Scientist: One phenylalanine in our target, an ArnR1-like winged helix-turn-helix domain-containing protein from Euryarchaeota, touches all three CDRs of the starting nanobody.

The target is: MTIGKTQVVERKSKGKVLDAMLESLQDLQWHSVEEIEEKSGLPEEKLASILSFFVDFDFISRAGEKSMAKITTLGLRFLALPRE

The nanobody starts as: QVQLQESGGGLVQAGGSLRLSCAASGTILSDLFVGWYRQAPGKEREFVATIDWVGDTKYADSVKGRFTISRDNAKNTVYLQMNSLKPEDTAVYYCAVLDYDDLLDIYWGQGTQVTVSS

A model of the two together, with the target as the first chain:
């Protein structure tokens, strides 16, 4: 089905990064930071800054000399917050 | 545009108390994670306390029992009550918010100086 010419589905770009991170992490297993970077599309240095804050906020755990991350239940709730 | 403004810093003797405020415009703090950080001269910025959107709090070990983060939703303001202050608490204190918009931006205030004399 074709959406109208004005592509009103020029969606809120809000939440695209969050949705990608949720998709990557929602199984509550360890994932490589490289995998998260690829799926989220975030630049490396921005992802590193965000993950540092996520550790501070108890959203994620880190392992493997920071090469691995696993989301906590609190982090999962944050990534799943409604986006309007 | 999100803007954060800290206030309440100053000079205080060890054992004293201060209450810092972080007032926001351009966003609603009650919907976000808000954190306090501090940076002493020659050191990296370090985590102090955070409050989430349901009001749950977390503290760095070095401040537990002495500092309390709270929020006044009517004033769109987050506070840091600092009791039993020590000289090692001397730093510029910053509030920060993690914006969950598409790019997961982090916004910082300008900072407020806290100096604790012995």
């Amino acid at each position: 089905m074709t959406i109208g010419k004005t592509q009103v589905v020029e969606r809120k770009s809000k939440g695209k990064v969050l949705d990608a991170m949720l998709e990557s992490l929602q199984d509550l297993q360890w994932h490589s930071v490289e995998e998260i970077e690829e799926k989220s599309g975030l630049p490396e240095e921005k992802l590193a800054s965000i993950l540092s804050f996520f550790v501070d906020f108890d959203f994620i755990s880190r392992a493997g000399e920071k090469s691995m991350a696993k989301i906590t239940t609190l982090g999962l709730r944050f990534l799943a917050l409604p986006r309007e | 545009q999100v803007q954060l403004q800290e206030s309440g810093g100053g000079l205080v003797q060890a054992g004293g108390s201060l209450r810092l405020s972080c007032a926001a415009s351009g966003t609603i703090l009650s919907d976000l994670f808000v954190g306090w950080y501090r940076q002493a001269p020659g050191k990296e910025r370090e985590f102090v306390a955070t409050i989430d959107w349901v009001g749950d709090t977390k503290y760095a070990d070095s401040v537990k029992g002495r500092f309390t983060i709270s929020r006044d939703n009517a004033k769109n303001t987050v506070y840091l009550q600092m009791n039993s202050l020590k000289p090692e608490d001397t730093a510029v204190y910053y509030c920060a918010v993690l914006d969950y918009d598409d790019l997961l931006d982090i916004y910082w205030g300008q900072g407020t100086q806290v100096t604790v004399s012995s």

Colleague: That is target F78, numbering each chain sequentially. Every structure and outcome here is predicted, not measured.

Scientist: With Y100F/I106D in the binder's CDR3, is the complex more or less stable?

Colleague: Less stable, by prediction. Originally Y100 rests against target L18, F78 and R83, and I106 against target F53. The variant has no reliable pose, so neither mutation can be singled out.

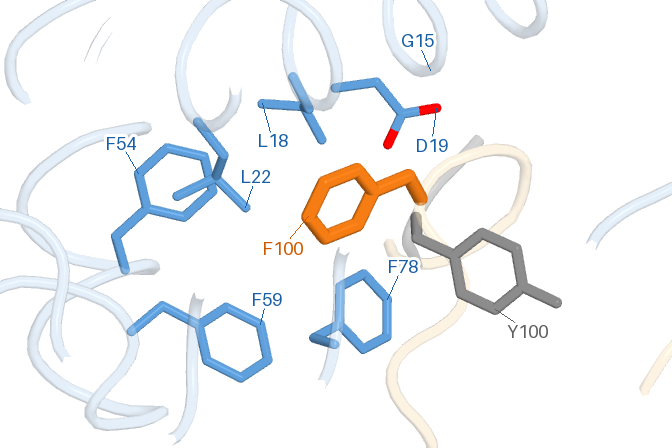
Y100F near target L18, D19 and F78, with the old side chain gray, the new one orange and target residues blue. These views use one predicted model apiece and draw its polar contacts as dashes; the description keeps to bonds found in a majority of the models.

Scientist: True or false: D101Y, also in CDR3, binds about as well as the start?

Colleague: True, as modelled. The aspartate contacts target K14, while tyrosine only grazes S13, G15 and R83. The start remains our reference, the best design so far.

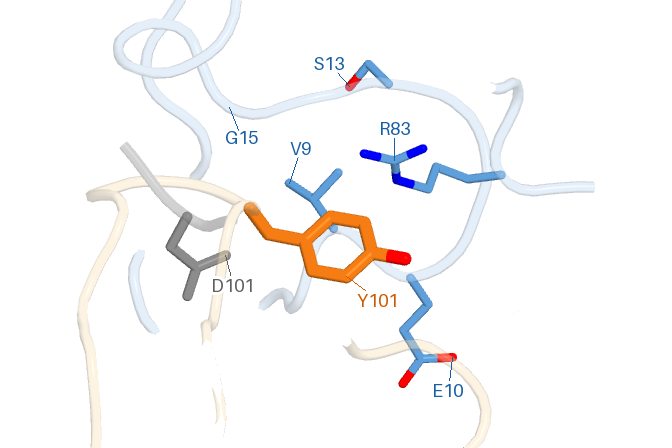
D101Y near target S13, G15 and R83, with the old binder overlaid on the new pose.

Scientist: Is D52F in CDR2 tolerated without losing affinity?

Colleague: Yes, and predicted affinity improves. The aspartate hardly reaches target L74, whereas phenylalanine packs against both L74 and F57. A ring probably suits this oily patch better than a charge. D52F joins the reference.

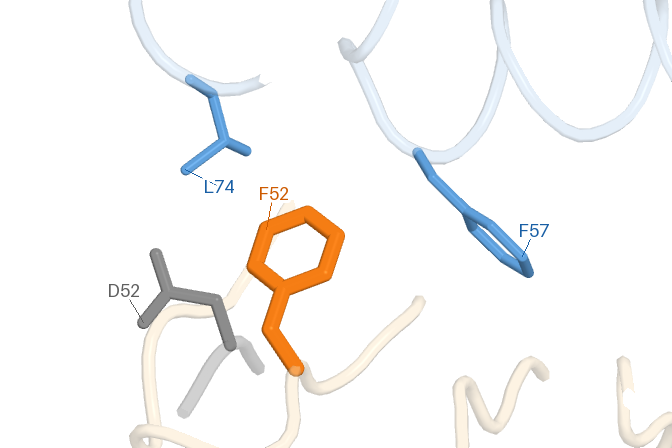
D52F with target F57 and L74.

Scientist: Does adding L98F in CDR3 raise or lower stability?

Colleague: It raises computed stability greatly, and is kept. Leucine touches target F57, but phenylalanine spans F53 and F57, plausibly joining an aromatic cluster. Target F53 exchanges binder Y37, I106 and W108 for F33 and the new ring, and binder T50 gains a hydrogen bond to the backbone of target D56.

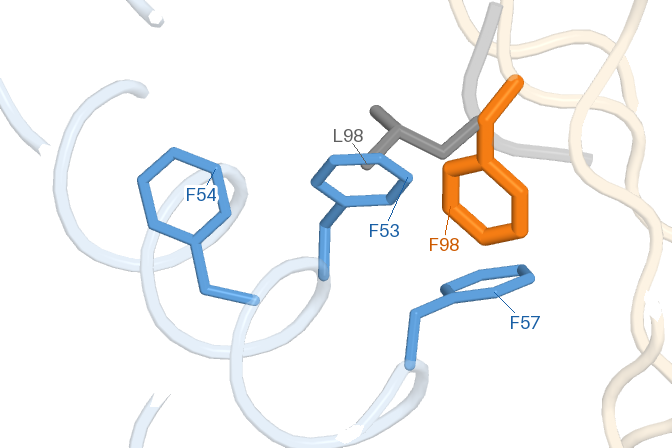
L98F with target F53, F54 and F57.

Scientist: Suppose I claim that F98N/Y100F binds about like this new reference.

Colleague: False; it is predicted to bind far worse. In the reference, F98 covers those two rings, while Y100 lies against target G15, L18, D19, F53 and F78 and hydrogen-bonds to D19. The mutations remove a ring and a hydroxyl, but no dependable pose shows which loss matters.

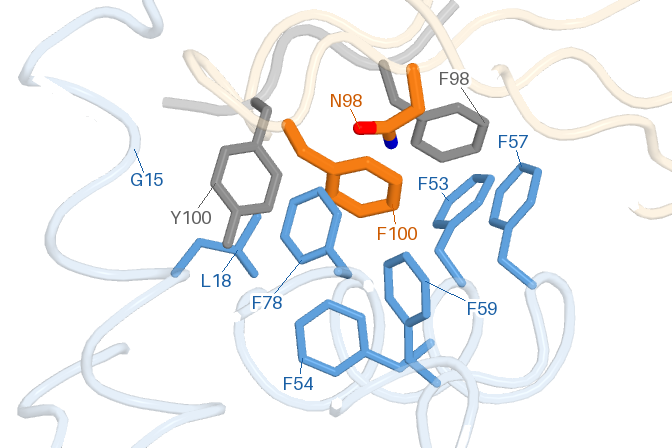
F98N/Y100F with target L18, F53, F57 and F78.

Scientist: Can CDR3 take L103Q without losing affinity?

Colleague: No, predicted affinity falls. Both residues hydrogen-bond to target K46 through their backbone, so that contact doesn't explain it. The binder shifts, however, separating its F33 from target F53 and its T50 from target D56, which may be the cost.

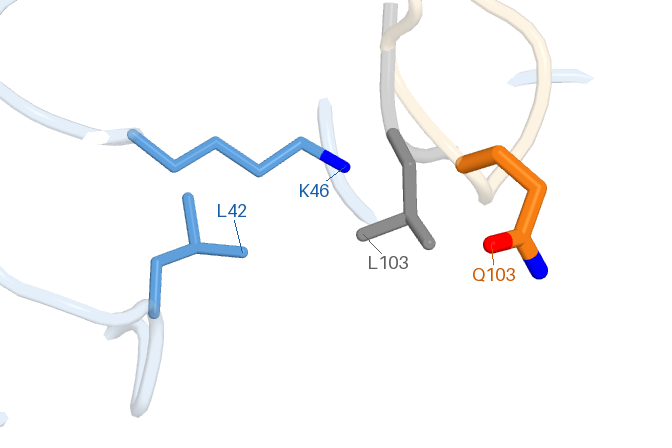
L103Q with target L42 and K46.

Scientist: Would F98I/L104F in CDR3 make the complex more or less stable?

Colleague: Far less stable in the model. I98 still touches target F53 and F57, and F104 keeps leucine's contacts with target L18, I50 and F53, adding S49. Yet binder T50 loses target D56. Poorer shape matching is possible, though neither mutation is tested alone.

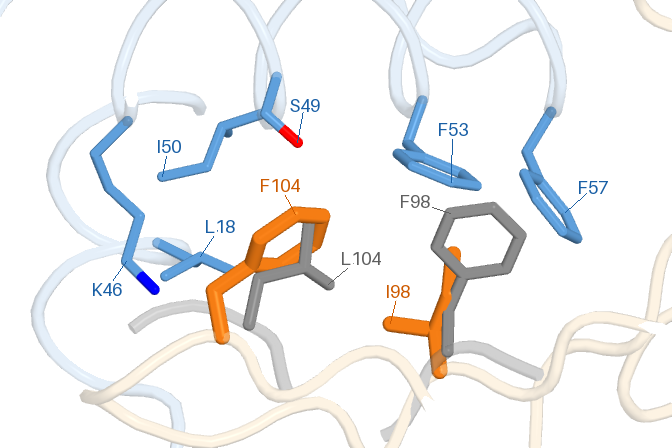
F98I/L104F with target L18, S49, I50, F53 and F57.

Scientist: True or false: D102M in CDR3 binds about like the reference?

Colleague: True, by prediction, so the reference stands. The aspartate hydrogen-bonds to the target backbone at K14, K16 and V17, while methionine finds no lasting partner. New contacts elsewhere, including binder L103 with target V17, may compensate.

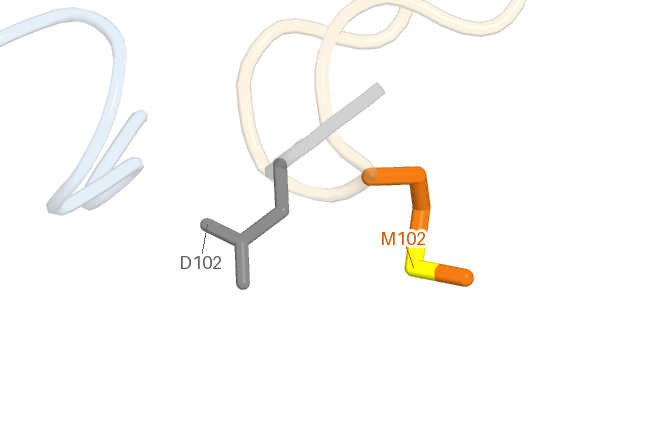
D102M, with the old binder overlaid on the new pose and no target residue near enough to draw.

Scientist: Is F98N tolerated by itself?

Colleague: No, modelled affinity drops. Asparagine keeps target F53 but loses F57, suggesting that a small polar group cannot bridge them. The drop is smaller than with F98N/Y100F, which implies that the Y100 hydroxyl also contributes.

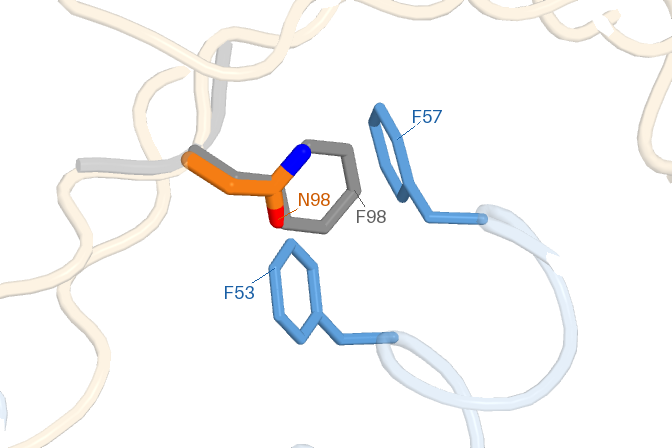
F98N with target F53 and F57.

Scientist: What does Y100Q do to stability?

Colleague: The predicted complex is far less stable. Glutamine touches target K12, giving up tyrosine's nonpolar contacts and its hydrogen bonds to the side chain and backbone of target D19. The pose shifts too. Polarity alone seems insufficient here.

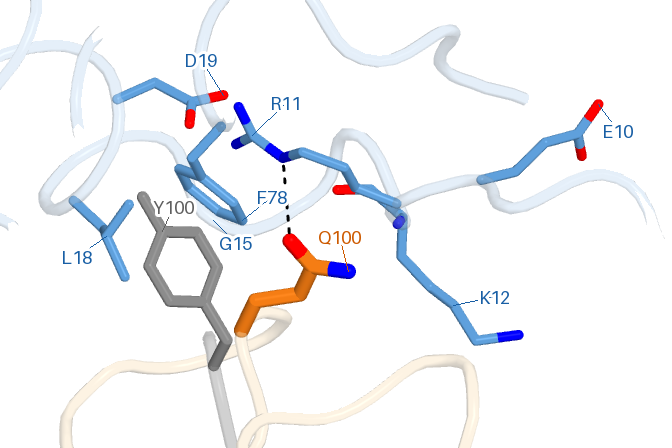
Y100Q with target K12, L18, D19 and F78.

Scientist: And Y100L binds about like the reference: true or false?

Colleague: False; computed binding is far weaker. Leucine merely brushes target L18 and L79, cannot replace the hydrogen bonds to D19, and again the binder moves. Hydrophobicity alone seems insufficient as well.

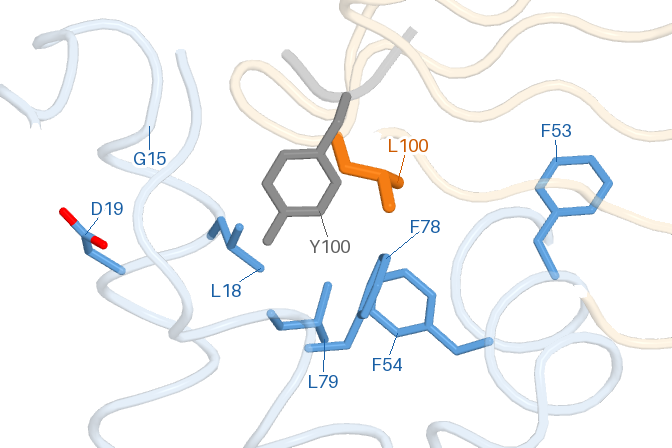
Y100L with target L18, D19, F78 and L79.

Scientist: Does affinity survive K58N in CDR2?

Colleague: Yes, it is even expected to improve. Both side chains contact target D58, but the hydrogen bond moves from the backbone of target V55 to that of D56. The shorter amide may fit this spacing better. K58N is carried forward.

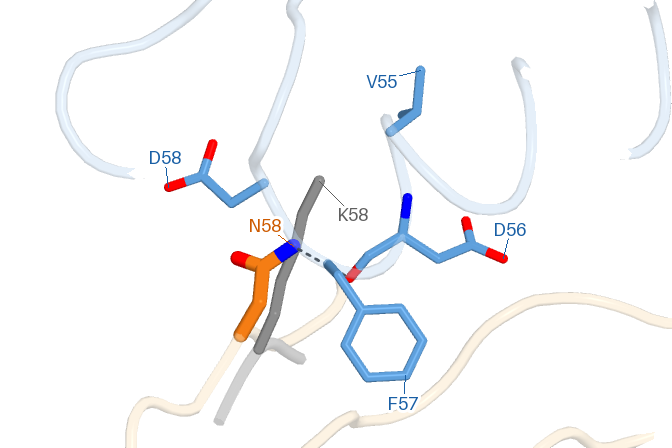
K58N with target V55, D56, F57 and D58.

Scientist: If Y100S goes into that reference, is the complex more or less stable?

Colleague: Far less, according to the prediction. There is no trustworthy pose to inspect, but serine is presumably too short to reach target D19 while covering L18, F53 and F78. Like the other replacements, it suggests that ring and hydroxyl work together.

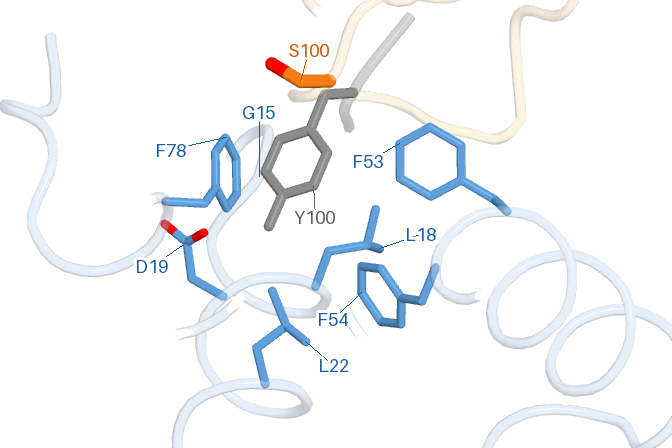
Y100S overlaid on the earlier pose, with target L18, D19, F53 and F78.

Scientist: Is it true that I51P in CDR2 leaves binding about equal?

Colleague: No, predicted binding is worse. Isoleucine only skims target F57, and proline has no steady contact, so the effect is probably indirect. Proline may distort the backbone: the pose shifts, and its neighbours T50 and F52 lose target D56 and F57 respectively.

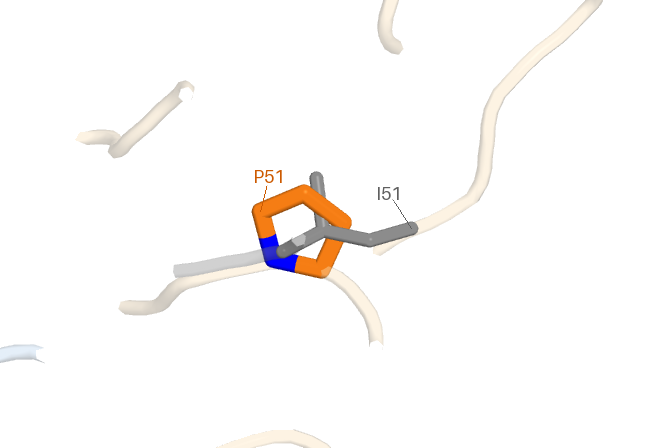
I51P, with the old binder overlaid on the new pose and no target residue within drawing range.

Scientist: Is D56F, in the binder's own CDR2, tolerated?

Colleague: Yes, with computed affinity about unchanged, so it isn't adopted. The aspartate touches target L74 and forms a salt bridge with R77, while phenylalanine lies against both. The packing may roughly repay the lost charge pair.

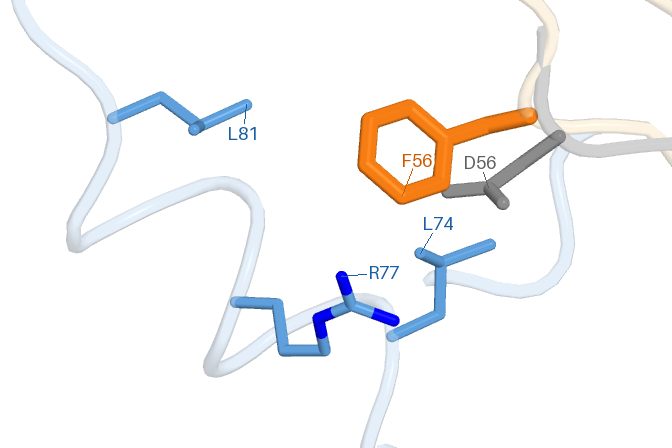
Binder D56F with target L74, R77 and L81.

Scientist: Would W53L/D56F in CDR2 give a more or less stable complex?

Colleague: More stable, as modelled, and both are kept. Binder position 53 leaves target F78 for V9 and R11. Binder F56 again forfeits the salt bridge, but now reaches target F59, F78 and L81 as well as L74 and R77. Removing the bulky tryptophan may make room for it, though W53L is never tested alone.

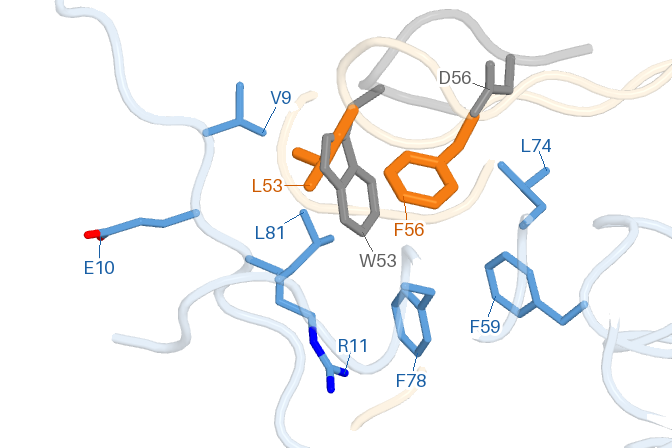
Binder W53L/D56F with target V9, R11, F59, L74, F78 and L81.

Scientist: Which design comes out best overall?

Colleague: The one carrying D52F/W53L/D56F/K58N/L98F, which has a confidently modelled interface and is predicted to bind far better than the start.

Its sequence is: QVQLQESGGGLVQAGGSLRLSCAASGTILSDLFVGWYRQAPGKEREFVATIFLVGFTNYADSVKGRFTISRDNAKNTVYLQMNSLKPEDTAVYYCAVFDYDDLLDIYWGQGTQVTVSS

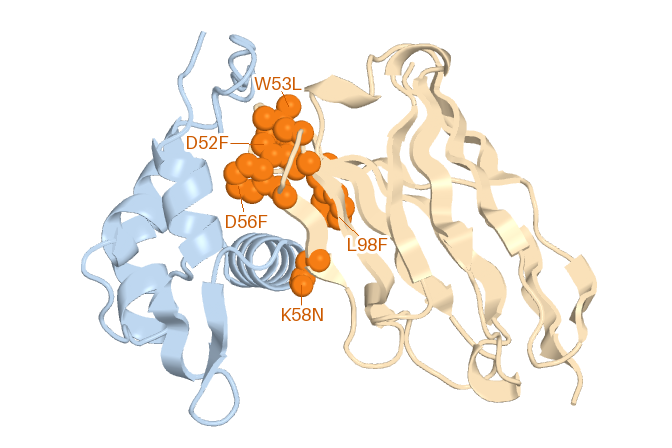
The final complex, with the target pale blue, the binder pale orange and the mutated side chains as orange spheres.

Scientist: So what does this target want from a binder?

Colleague: The predictions favor rings against its phenylalanine-rich face: binder F98 across target F53 and F57, F52 against F57 and F78, and F56, when paired with L53, along L74 to L81. Binder F33 and L104 add further nonpolar contacts. They also favor well-placed polar groups, with binder T50 and N58 bonding to the backbone of target D56, and especially tyrosine at 100, which both packs and bonds to target D19.

Binder positions 101 and 102 look more forgiving. The predictions argue against replacing Y100, shrinking F98, or putting glutamine at 103 or proline at 51.